# Fitting a minibinder to a DinB-like protein

How can a small protein cover exposed aromatic rings and prolines while accommodating the acidic side chains among them? Burying nonpolar surface is generally favorable, but taking water away from a charge has a cost. That is the problem posed by this site, a patch of loops and helices on a DinB-like domain-containing protein from Bacteroidota.

Target sequence: MHAEQRKKLINELTDLIRGGNAHVTLEEAITGVPAHLRTVIPDNLPYSIWQLLEHIRIAQKDIVDFSISKDYKTLIWPDEYWPQPTDNVSDEQWEDSVAEINDDQRRFFDLLRDESKDLFSPLPWGSGQNIVREAMLIADHNSYHIAEIIVARRLLGIWK

Starting binder, 71 residues: QSIKFEKIKVSEEKYKELAKEMREYMEKKGYSRHSPSALLYDKKTGIARFWPEGMTEKDNEELYKIFKKFK

This is the structural model for those sequences.
Amino acid sequence: MHAEQRKKLINELTDLIRGGNAHVTLEEAITGVPAHLRTVIPDNLPYSIWQLLEHIRIAQKDIVDFSISKDYKTLIWPDEYWPQPTDNVSDEQWEDSVAEINDDQRRFFDLLRDESKDLFSPLPWGSGQNIVREAMLIADHNSYHIAEIIVARRLLGIWK
Amino acid sequence: QSIKFEKIKVSEEKYKELAKEMREYMEKKGYSRHSPSALLYDKKTGIARFWPEGMTEKDNEELYKIFKKFK
């Protein structure tokens, strides 16, 4: 891949994961959620805002760990992709979840910028996945569940 | 309105059987562990929730049949 083309691709993938062009970002989706509503499961939705936030974190970390090393831990669907049920989420737990999401995105962006990596070659420990595919998966999965956070907030009467 | 997800009350032991059967079906069909289909269990209430998403209509129906077997 030509070096200039690689840089443009990395910029597009990074922008897509960060969001904010076509869709609300994660930060915008969760700003202003009252603490007492973090764990409330709205009628007609199967999960709370906290469960969705943690699902984003867990699934993204899984994708990032897989992309970086053969030594990643395989998670067991469904239970290892969701947080344990809880009635209370502290400000610290909430902030730690967001911080980890951002830290794992930074780990992934460092991978994209590593010029020793061929972004289109299948990962040797995978089943044909390449780093571009994993970048698109992060963006796709996050956007899907961020939209559900907004739906949950609308159902609770707390969207803006 | 046709409900896309249902709730069942189920023991933790039976929930583990349900989850295993769904996971094996998804693996057999080649679906990703990042599927938007959700299966959630609340140990305090014994309520399992299943929300089928992102698969073929046939596969969603088969997973729903598995879920209903434990009702």

All structures and effects here come from computation, not from experiment. Each design makes one or two swaps in the binder and is compared with the baseline, the leading design at that point.

## Design 1

Is the Asp42 to Arg variant predicted to strengthen or weaken binding?

Result: It is predicted to weaken binding greatly. Asp42, in the binder's second strand, only grazes target Pro85, yet with arginine the complex cannot be modelled reliably. That light contact does not explain the loss, though added length or reversed charge might. The starting binder remains the baseline.

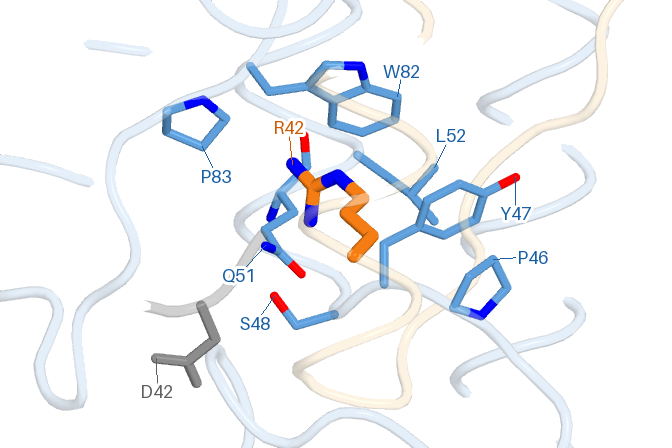
Asp42 to Arg laid onto the baseline pose near target Tyr47, Gln51 and Trp82, with the old side chain gray, the new one orange and target residues blue. Throughout, dashed lines are the polar contacts of just the one model drawn; the text counts only contacts that most of the models share.

## Design 2

Should His34 to Tyr and Trp51 to Leu go into the affinity-maturation round?

Result: Yes; together they are predicted to boost binding, and this becomes the baseline. In a binder loop, Tyr34 keeps histidine's contacts with target Ala59, Ile63, Tyr81 and Leu137, and now lies against target Asp62 as well as hydrogen bonding to it. Leu51, in the third strand, meets target Pro46 as tryptophan does. The larger ring at 34 may fill its site better, but this pair cannot settle the credit.

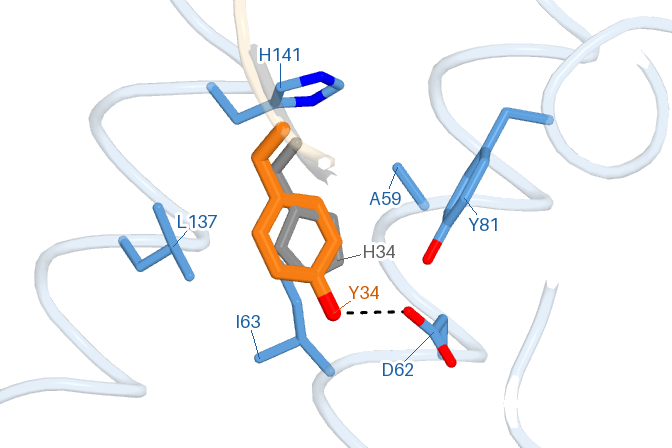
His34 to Tyr among target Ala59, Asp62, Ile63, Tyr81 and Leu137.

## Design 3

What do Ala38 to Gly and Lys43 to Gln do to the interaction?

Result: They loosen the modelled interaction sharply and are dropped. Ala38, in the second strand, rests against target Tyr47 and Trp82, whereas glycine makes no lasting contact. Loop position 43 only brushes the target either way, and binder Arg33 loses its bonds to target Asp62 and Tyr81. The missing methyl group and a more flexible strand are plausible causes.

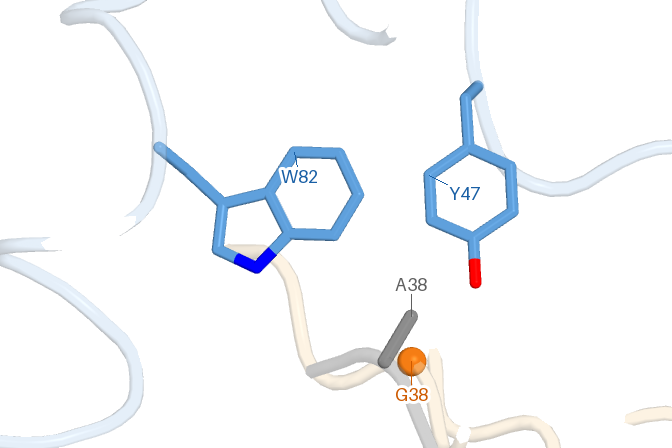
Ala38 to Gly beside target Tyr47 and Trp82.

## Design 4

Suppose Leu39 to Arg and Asp42 to Asn are introduced. What happens to binding?

Result: It is expected to weaken severely, so neither is kept. No dependable binding arrangement emerges. Leu39, also in the second strand, normally covers target Trp77 and Pro78, nonpolar rings that would poorly accommodate a charge. Losing the acid at 42 may also contribute.

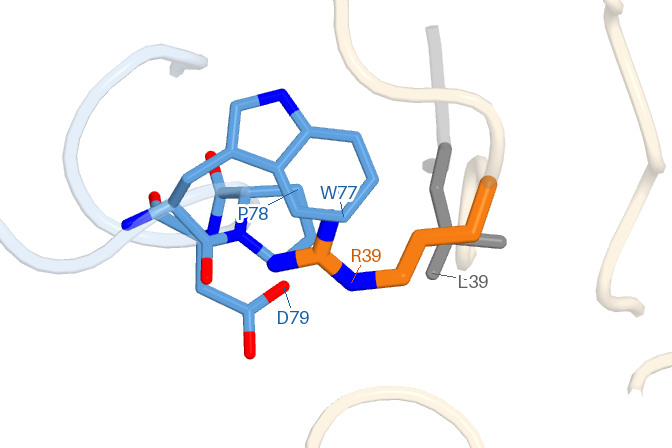
Leu39 to Arg laid onto the baseline pose near target Trp77, Pro78 and Asp79.

## Design 5

Does the Glu53 to Arg variant outperform the baseline?

Result: No, their predicted binding is alike, and Glu53 stays. This loop glutamate skims target Tyr144. Arginine lies against that ring, hydrogen bonds to target Tyr47 and Tyr144, and forms a salt bridge with target Glu148. Binder Met22 gains contact with target Trp77, while binder Ala38 loses target Trp82. The new polar bonds may merely replace bonds to water.

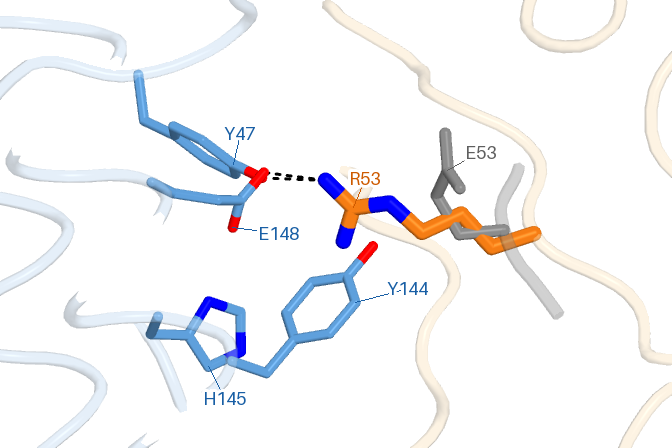
Glu53 to Arg near target Tyr47, Tyr144 and Glu148.

## Design 6

Does Phe5 to Tyr make a better or a worse binder?

Result: A better one by prediction, and the new baseline. Both rings, in a loop near the binder's N-terminus, lie along target Asn44, Leu45 and Pro46. Tyrosine adds a hydrogen bond to the backbone of target Leu45, which probably explains the gain, even though binder Arg33 loses its salt bridge to target Asp62.

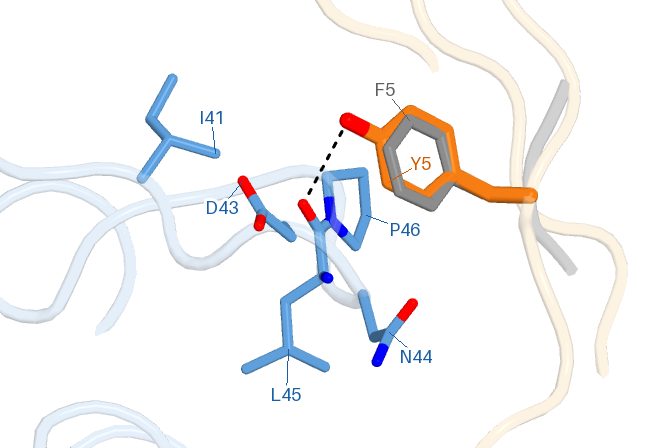
Phe5 to Tyr alongside target Asn44, Leu45 and Pro46.

## Design 7

Is Tyr34 to His predicted to strengthen or weaken binding?

Result: It is predicted to weaken it, so Tyr34 stays. Histidine still hydrogen bonds to target Asp62 and touches Ala59 and Ile63, but no longer reaches target Tyr81 or Leu137. This reversal isolates one swap from design 2 and suggests that the site prefers a larger, less polar ring.

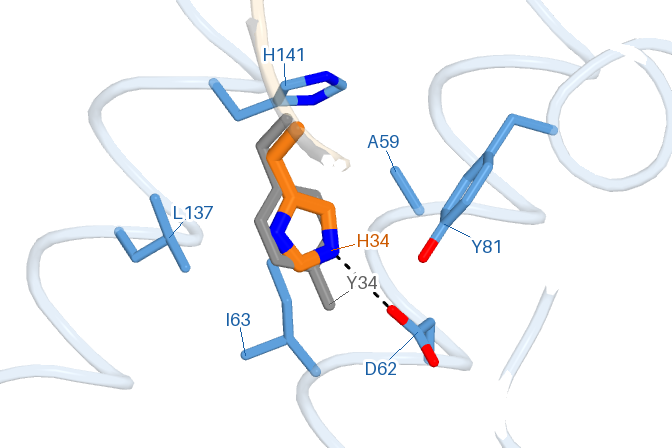
Tyr34 to His among target Ala59, Asp62, Ile63, Tyr81 and Leu137.

## Design 8

Should Ser2 to Tyr and Arg33 to Met go forward?

Result: No; they are predicted to undermine binding badly. Near the binder's N-terminus, Ser2 just reaches target Asn44, while tyrosine finds no stable partner. In the loop at 33, methionine keeps contact with target Tyr81 and adds Trp77, but gives up arginine's hydrogen bond to the backbone of target Leu75. Either swap could be responsible.

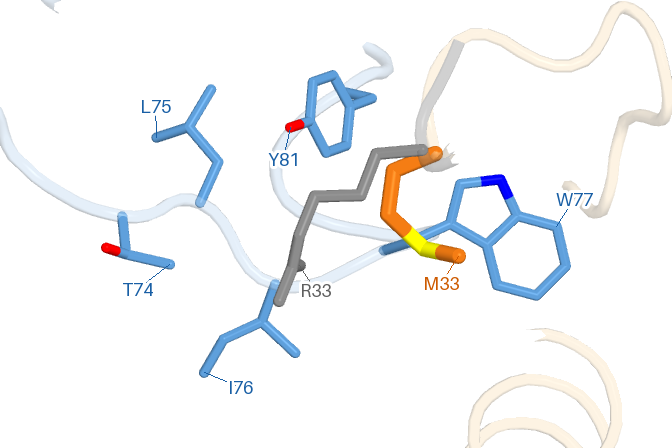
Arg33 to Met near target Leu75, Trp77 and Tyr81.

## Design 9

What does Arg33 to Pro do to the interaction?

Result: It loosens the computed interaction greatly and is not kept. Proline still touches target Tyr81, but the hydrogen bond to target Leu75 disappears. Binder Tyr5 also slips off target Leu45 and Pro46, and binder Tyr34 fits less closely against target Asp62, although binder Leu40 gains target Pro46. Proline's rigid backbone may shift how this baseline seats its two tyrosines.

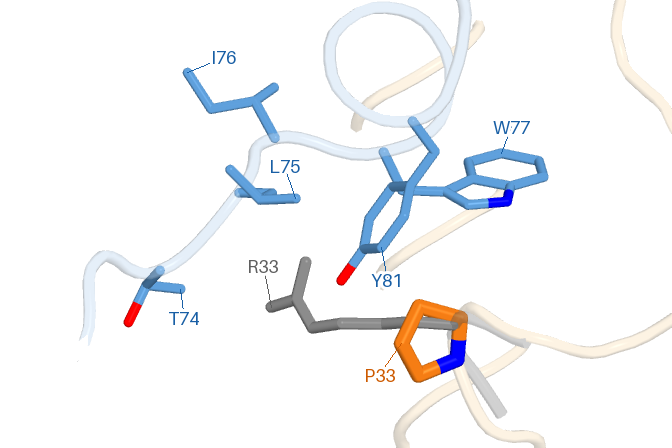
Arg33 to Pro near target Leu75, Trp77 and Tyr81.

## Design 10

Suppose Leu39 to Lys and Asp42 to Gln are introduced. What happens to binding?

Result: It is expected to weaken drastically, and the baseline stands. No trustworthy complex is obtained. In the baseline, Leu39 covers target Trp77 and Pro78, and Asp42 rests against target Pro85. As in design 4, a charge replaces the leucine and an amide replaces the acid, so their effects remain entangled.

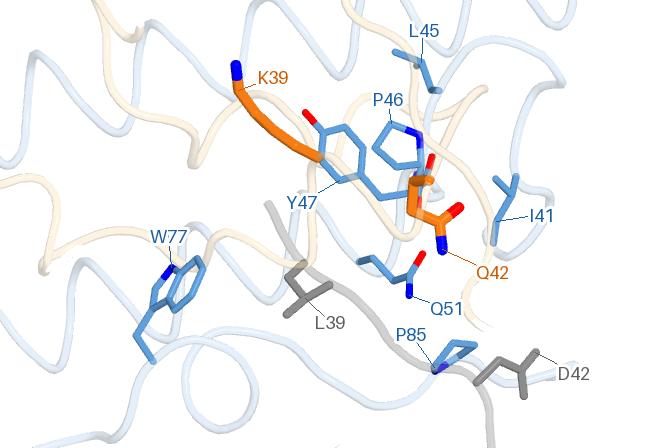
Leu39 to Lys and Asp42 to Gln laid onto the baseline pose near target Tyr47, Trp77 and Pro85.

## Design 11

Does the variant with Arg33 to His and Leu39 to Lys outperform the baseline?

Result: No, it falls far short in predicted binding and is set aside. Its placement on the target is uncertain, this time with Asp42 intact. That adds to the suspicion that a charge suits target Trp77 and Pro78 poorly, although histidine may also fail to replace arginine against target Leu75 and Tyr81.

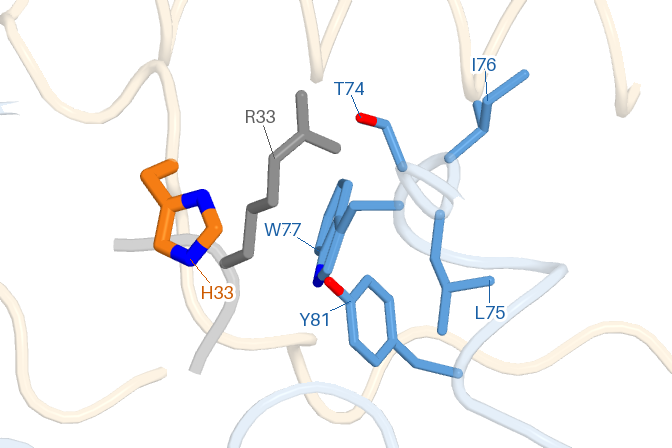
Arg33 to His laid onto the baseline pose near target Leu75, Trp77 and Tyr81.

## Design 12

Do Pro36 to Gly and Leu51 to Phe make a better or a worse binder?

Result: A much worse one by prediction; both are discarded. Loop residue Pro36 sits against target Tyr144, which glycine hardly reaches. Phe51 meets target Pro46 just as leucine does. Binder Leu40 gains contact with target Pro46, and binder Glu53 hydrogen bonds to target Tyr144, without making up the difference. Losing proline's surface and stiffness is a plausible cause, but bulk at 51 could matter too.

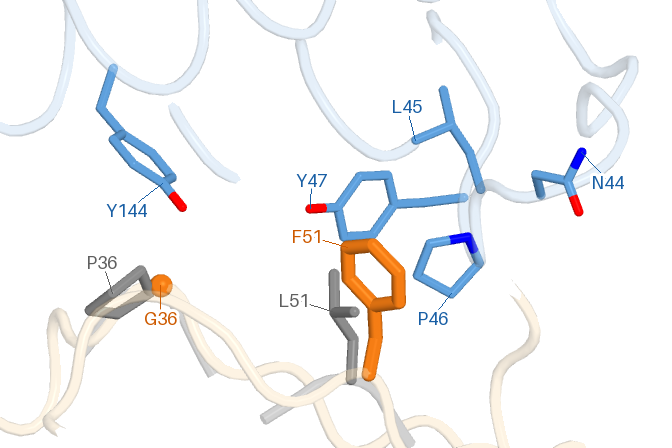
Leu51 to Phe and Pro36 to Gly near target Pro46, Tyr47 and Tyr144.

## Design 13

Are Tyr5 to Val and Tyr34 to Phe predicted to strengthen or weaken binding?

Result: They are predicted to strengthen it, and both enter the baseline. Val5 still touches target Asn44, Leu45 and Pro46, without the backbone hydrogen bond. Phe34 gives up target Asp62, retains target Ala59, Ile63, Tyr81 and Leu137, and adds His141. Binder Ala38 and Leu40 both gain contact with target Pro46. Closer nonpolar packing apparently outweighs the lost hydrogen bonds, though neither swap can be credited alone.

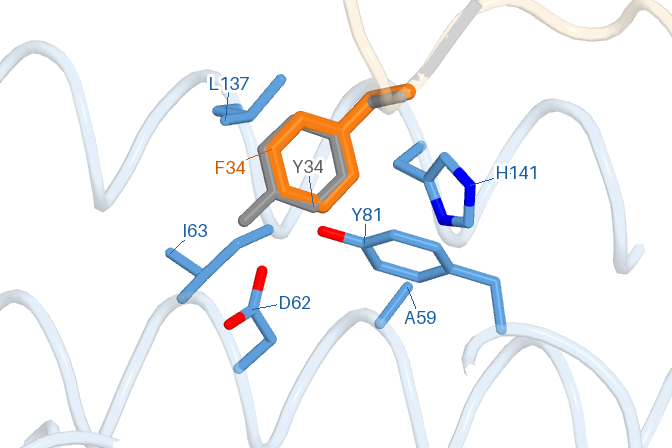
Tyr34 to Phe among target Asp62, Ile63, Tyr81, Leu137 and His141.

## Design 14

Should Lys20 to Glu and Arg33 to Pro go forward?

Result: They are optional; predicted binding is about unchanged, and the baseline is retained. Position 20, in the first helix, makes no lasting target contact either way. Pro33 keeps target Tyr81 and adds Trp77. Unlike in design 9, the baseline's Arg33 has no hydrogen bond to target Leu75 to lose, and both binder tyrosines have been replaced. This context may explain why proline is now tolerated.

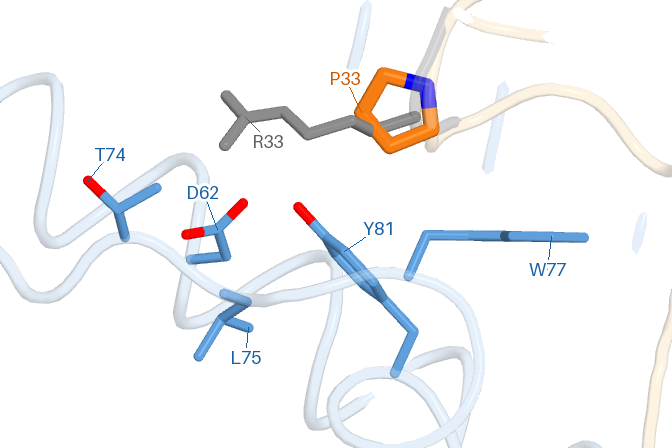
Arg33 to Pro near target Leu75, Trp77 and Tyr81.

## Design 15

What do Ile8 to Met and Asn60 to Met do to the interaction?

Result: Nothing notable; the modelled interaction holds, and neither is adopted. These positions, in the first strand and second helix, do not engage the target before or after. Elsewhere, new hydrogen bonds to target Tyr81 and Gln84 and a lost contact with target Pro46 have no clear net effect.

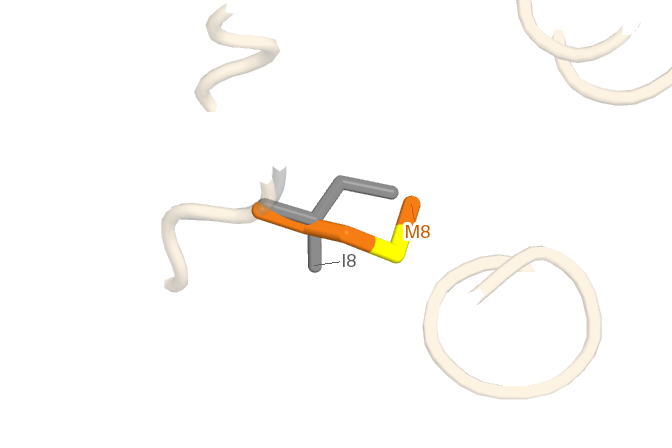
Ile8 to Met, with no target residue close enough to draw.

## Design 16

Suppose Val5 to Phe and Glu53 to Tyr are introduced. What happens to binding?

Result: It is expected to weaken substantially, so the baseline stands. Phe5 touches the same three target residues as valine, and Tyr53 makes fuller contact with target Tyr144 than glutamate does. Binder Met22 and Arg33 gain contacts, while binder Ala38 loses target Pro46. These changes do not readily explain so large a drop.

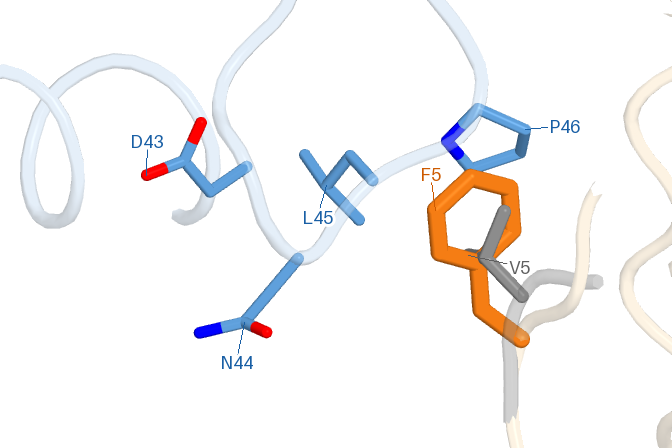
Val5 to Phe alongside target Asn44, Leu45 and Pro46.

## Design 17

Does the variant with Met22 to Leu and Leu40 to Trp outperform the baseline?

Result: No, it is predicted to underperform by a wide margin and is dropped. Position 22, in the first helix, only brushes target Trp77 either way. Leu40, in the second strand, nestles among target Pro46, Tyr47, Gln51 and Trp82. Tryptophan loses the last three, instead touching target Ile41 and Pro85 and hydrogen bonding to the Pro46 backbone. Binder Arg49 also loses target Pro46. The indole is probably too large for leucine's niche.

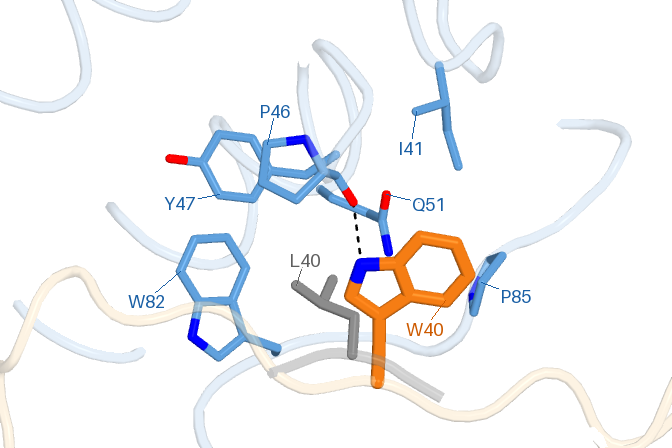
Leu40 to Trp among target Ile41, Pro46, Tyr47, Trp82 and Pro85.

## Design 18

Do Ala19 to Ser and Arg49 to Lys make a better or a worse binder?

Result: A far worse one by prediction; neither is kept. Ala19, in the first helix, fits against target Pro78, whereas the more polar serine only skims target Trp77 and Pro78. In the third strand, lysine keeps arginine's contact with target Pro46 but loses Ile41. Binder Ala38 also loses target Pro46. Both conservative swaps thin the packing, so either may contribute.

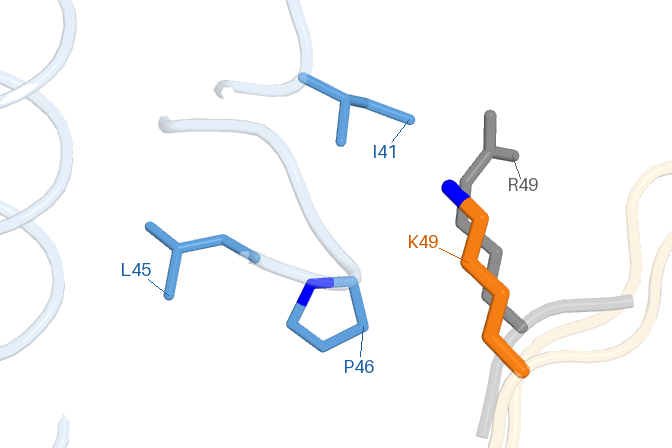
Arg49 to Lys near target Ile41, Leu45 and Pro46.

## Design 19

Are Ala19 to Ile and Leu39 to Tyr predicted to strengthen or weaken binding?

Result: They are predicted to weaken it severely and are discarded. No convincing complex is modelled. Both original residues touch target Pro78, and Leu39 also covers target Trp77. Enlarging both may crowd this shared spot, so nonpolar character alone may not be enough.

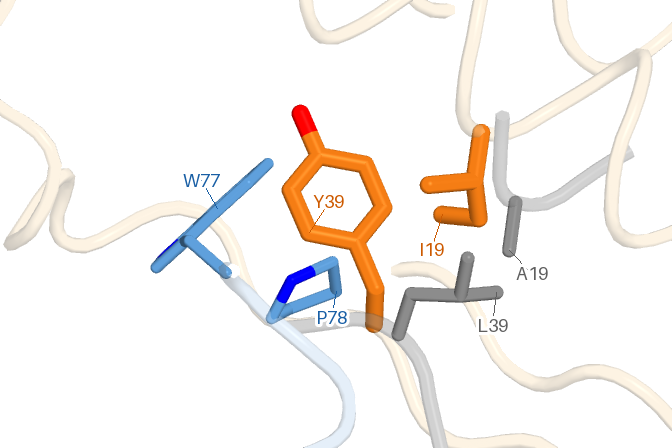
Leu39 to Tyr and Ala19 to Ile laid onto the baseline pose near target Trp77 and Pro78.

## What this target wants

The best binder overall is design 13, with a confidently modelled interface and much stronger predicted binding than the start. It differs from the start by Phe5 to Val, His34 to Phe and Trp51 to Leu.

Final sequence: QSIKVEKIKVSEEKYKELAKEMREYMEKKGYSRFSPSALLYDKKTGIARFLPEGMTEKDNEELYKIFKKFK

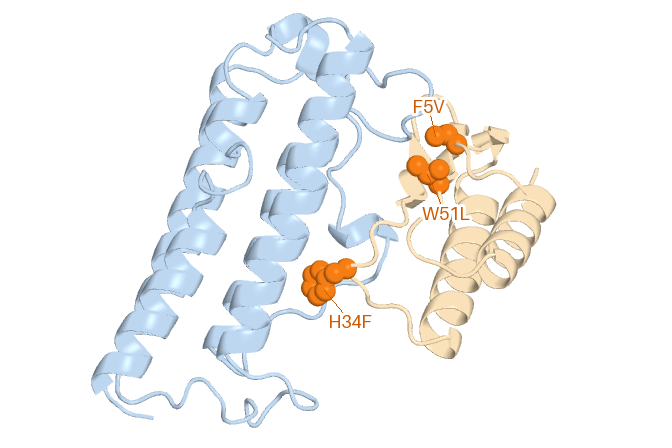
The final complex, with the target pale blue, the binder pale orange and side chains that differ from the start as orange spheres.

The predictions favor closely fitted nonpolar side chains. Binder position 34 suits a six-membered aromatic ring against target Ala59, Ile63, Tyr81 and Leu137. Around target Pro46 and Tyr47, they favor compact binder residues Val5, Ala38, Leu40 and Leu51, together with the long Arg49, although tyrosine also serves at 5. Target Trp77 and Pro78 are best matched here by binder Ala19 and Leu39, and target Tyr144 by binder Pro36. Many of these preferences rest on paired swaps.

Binder Asp42 appears worth preserving. Binder Tyr15, Arg23, Met26 and Lys44 also support the modelled interface, at target Asp79, Trp77 and Asp87, but are never varied.

The predictions argue against arginine at 42 and, more tentatively, against positive charge at 39, glycine at 36 or 38, and added bulk at 19, 39 or 40. Tolerance at 33 appears to depend on context, and extra hydrogen bonds or salt bridges do not guarantee stronger predicted binding.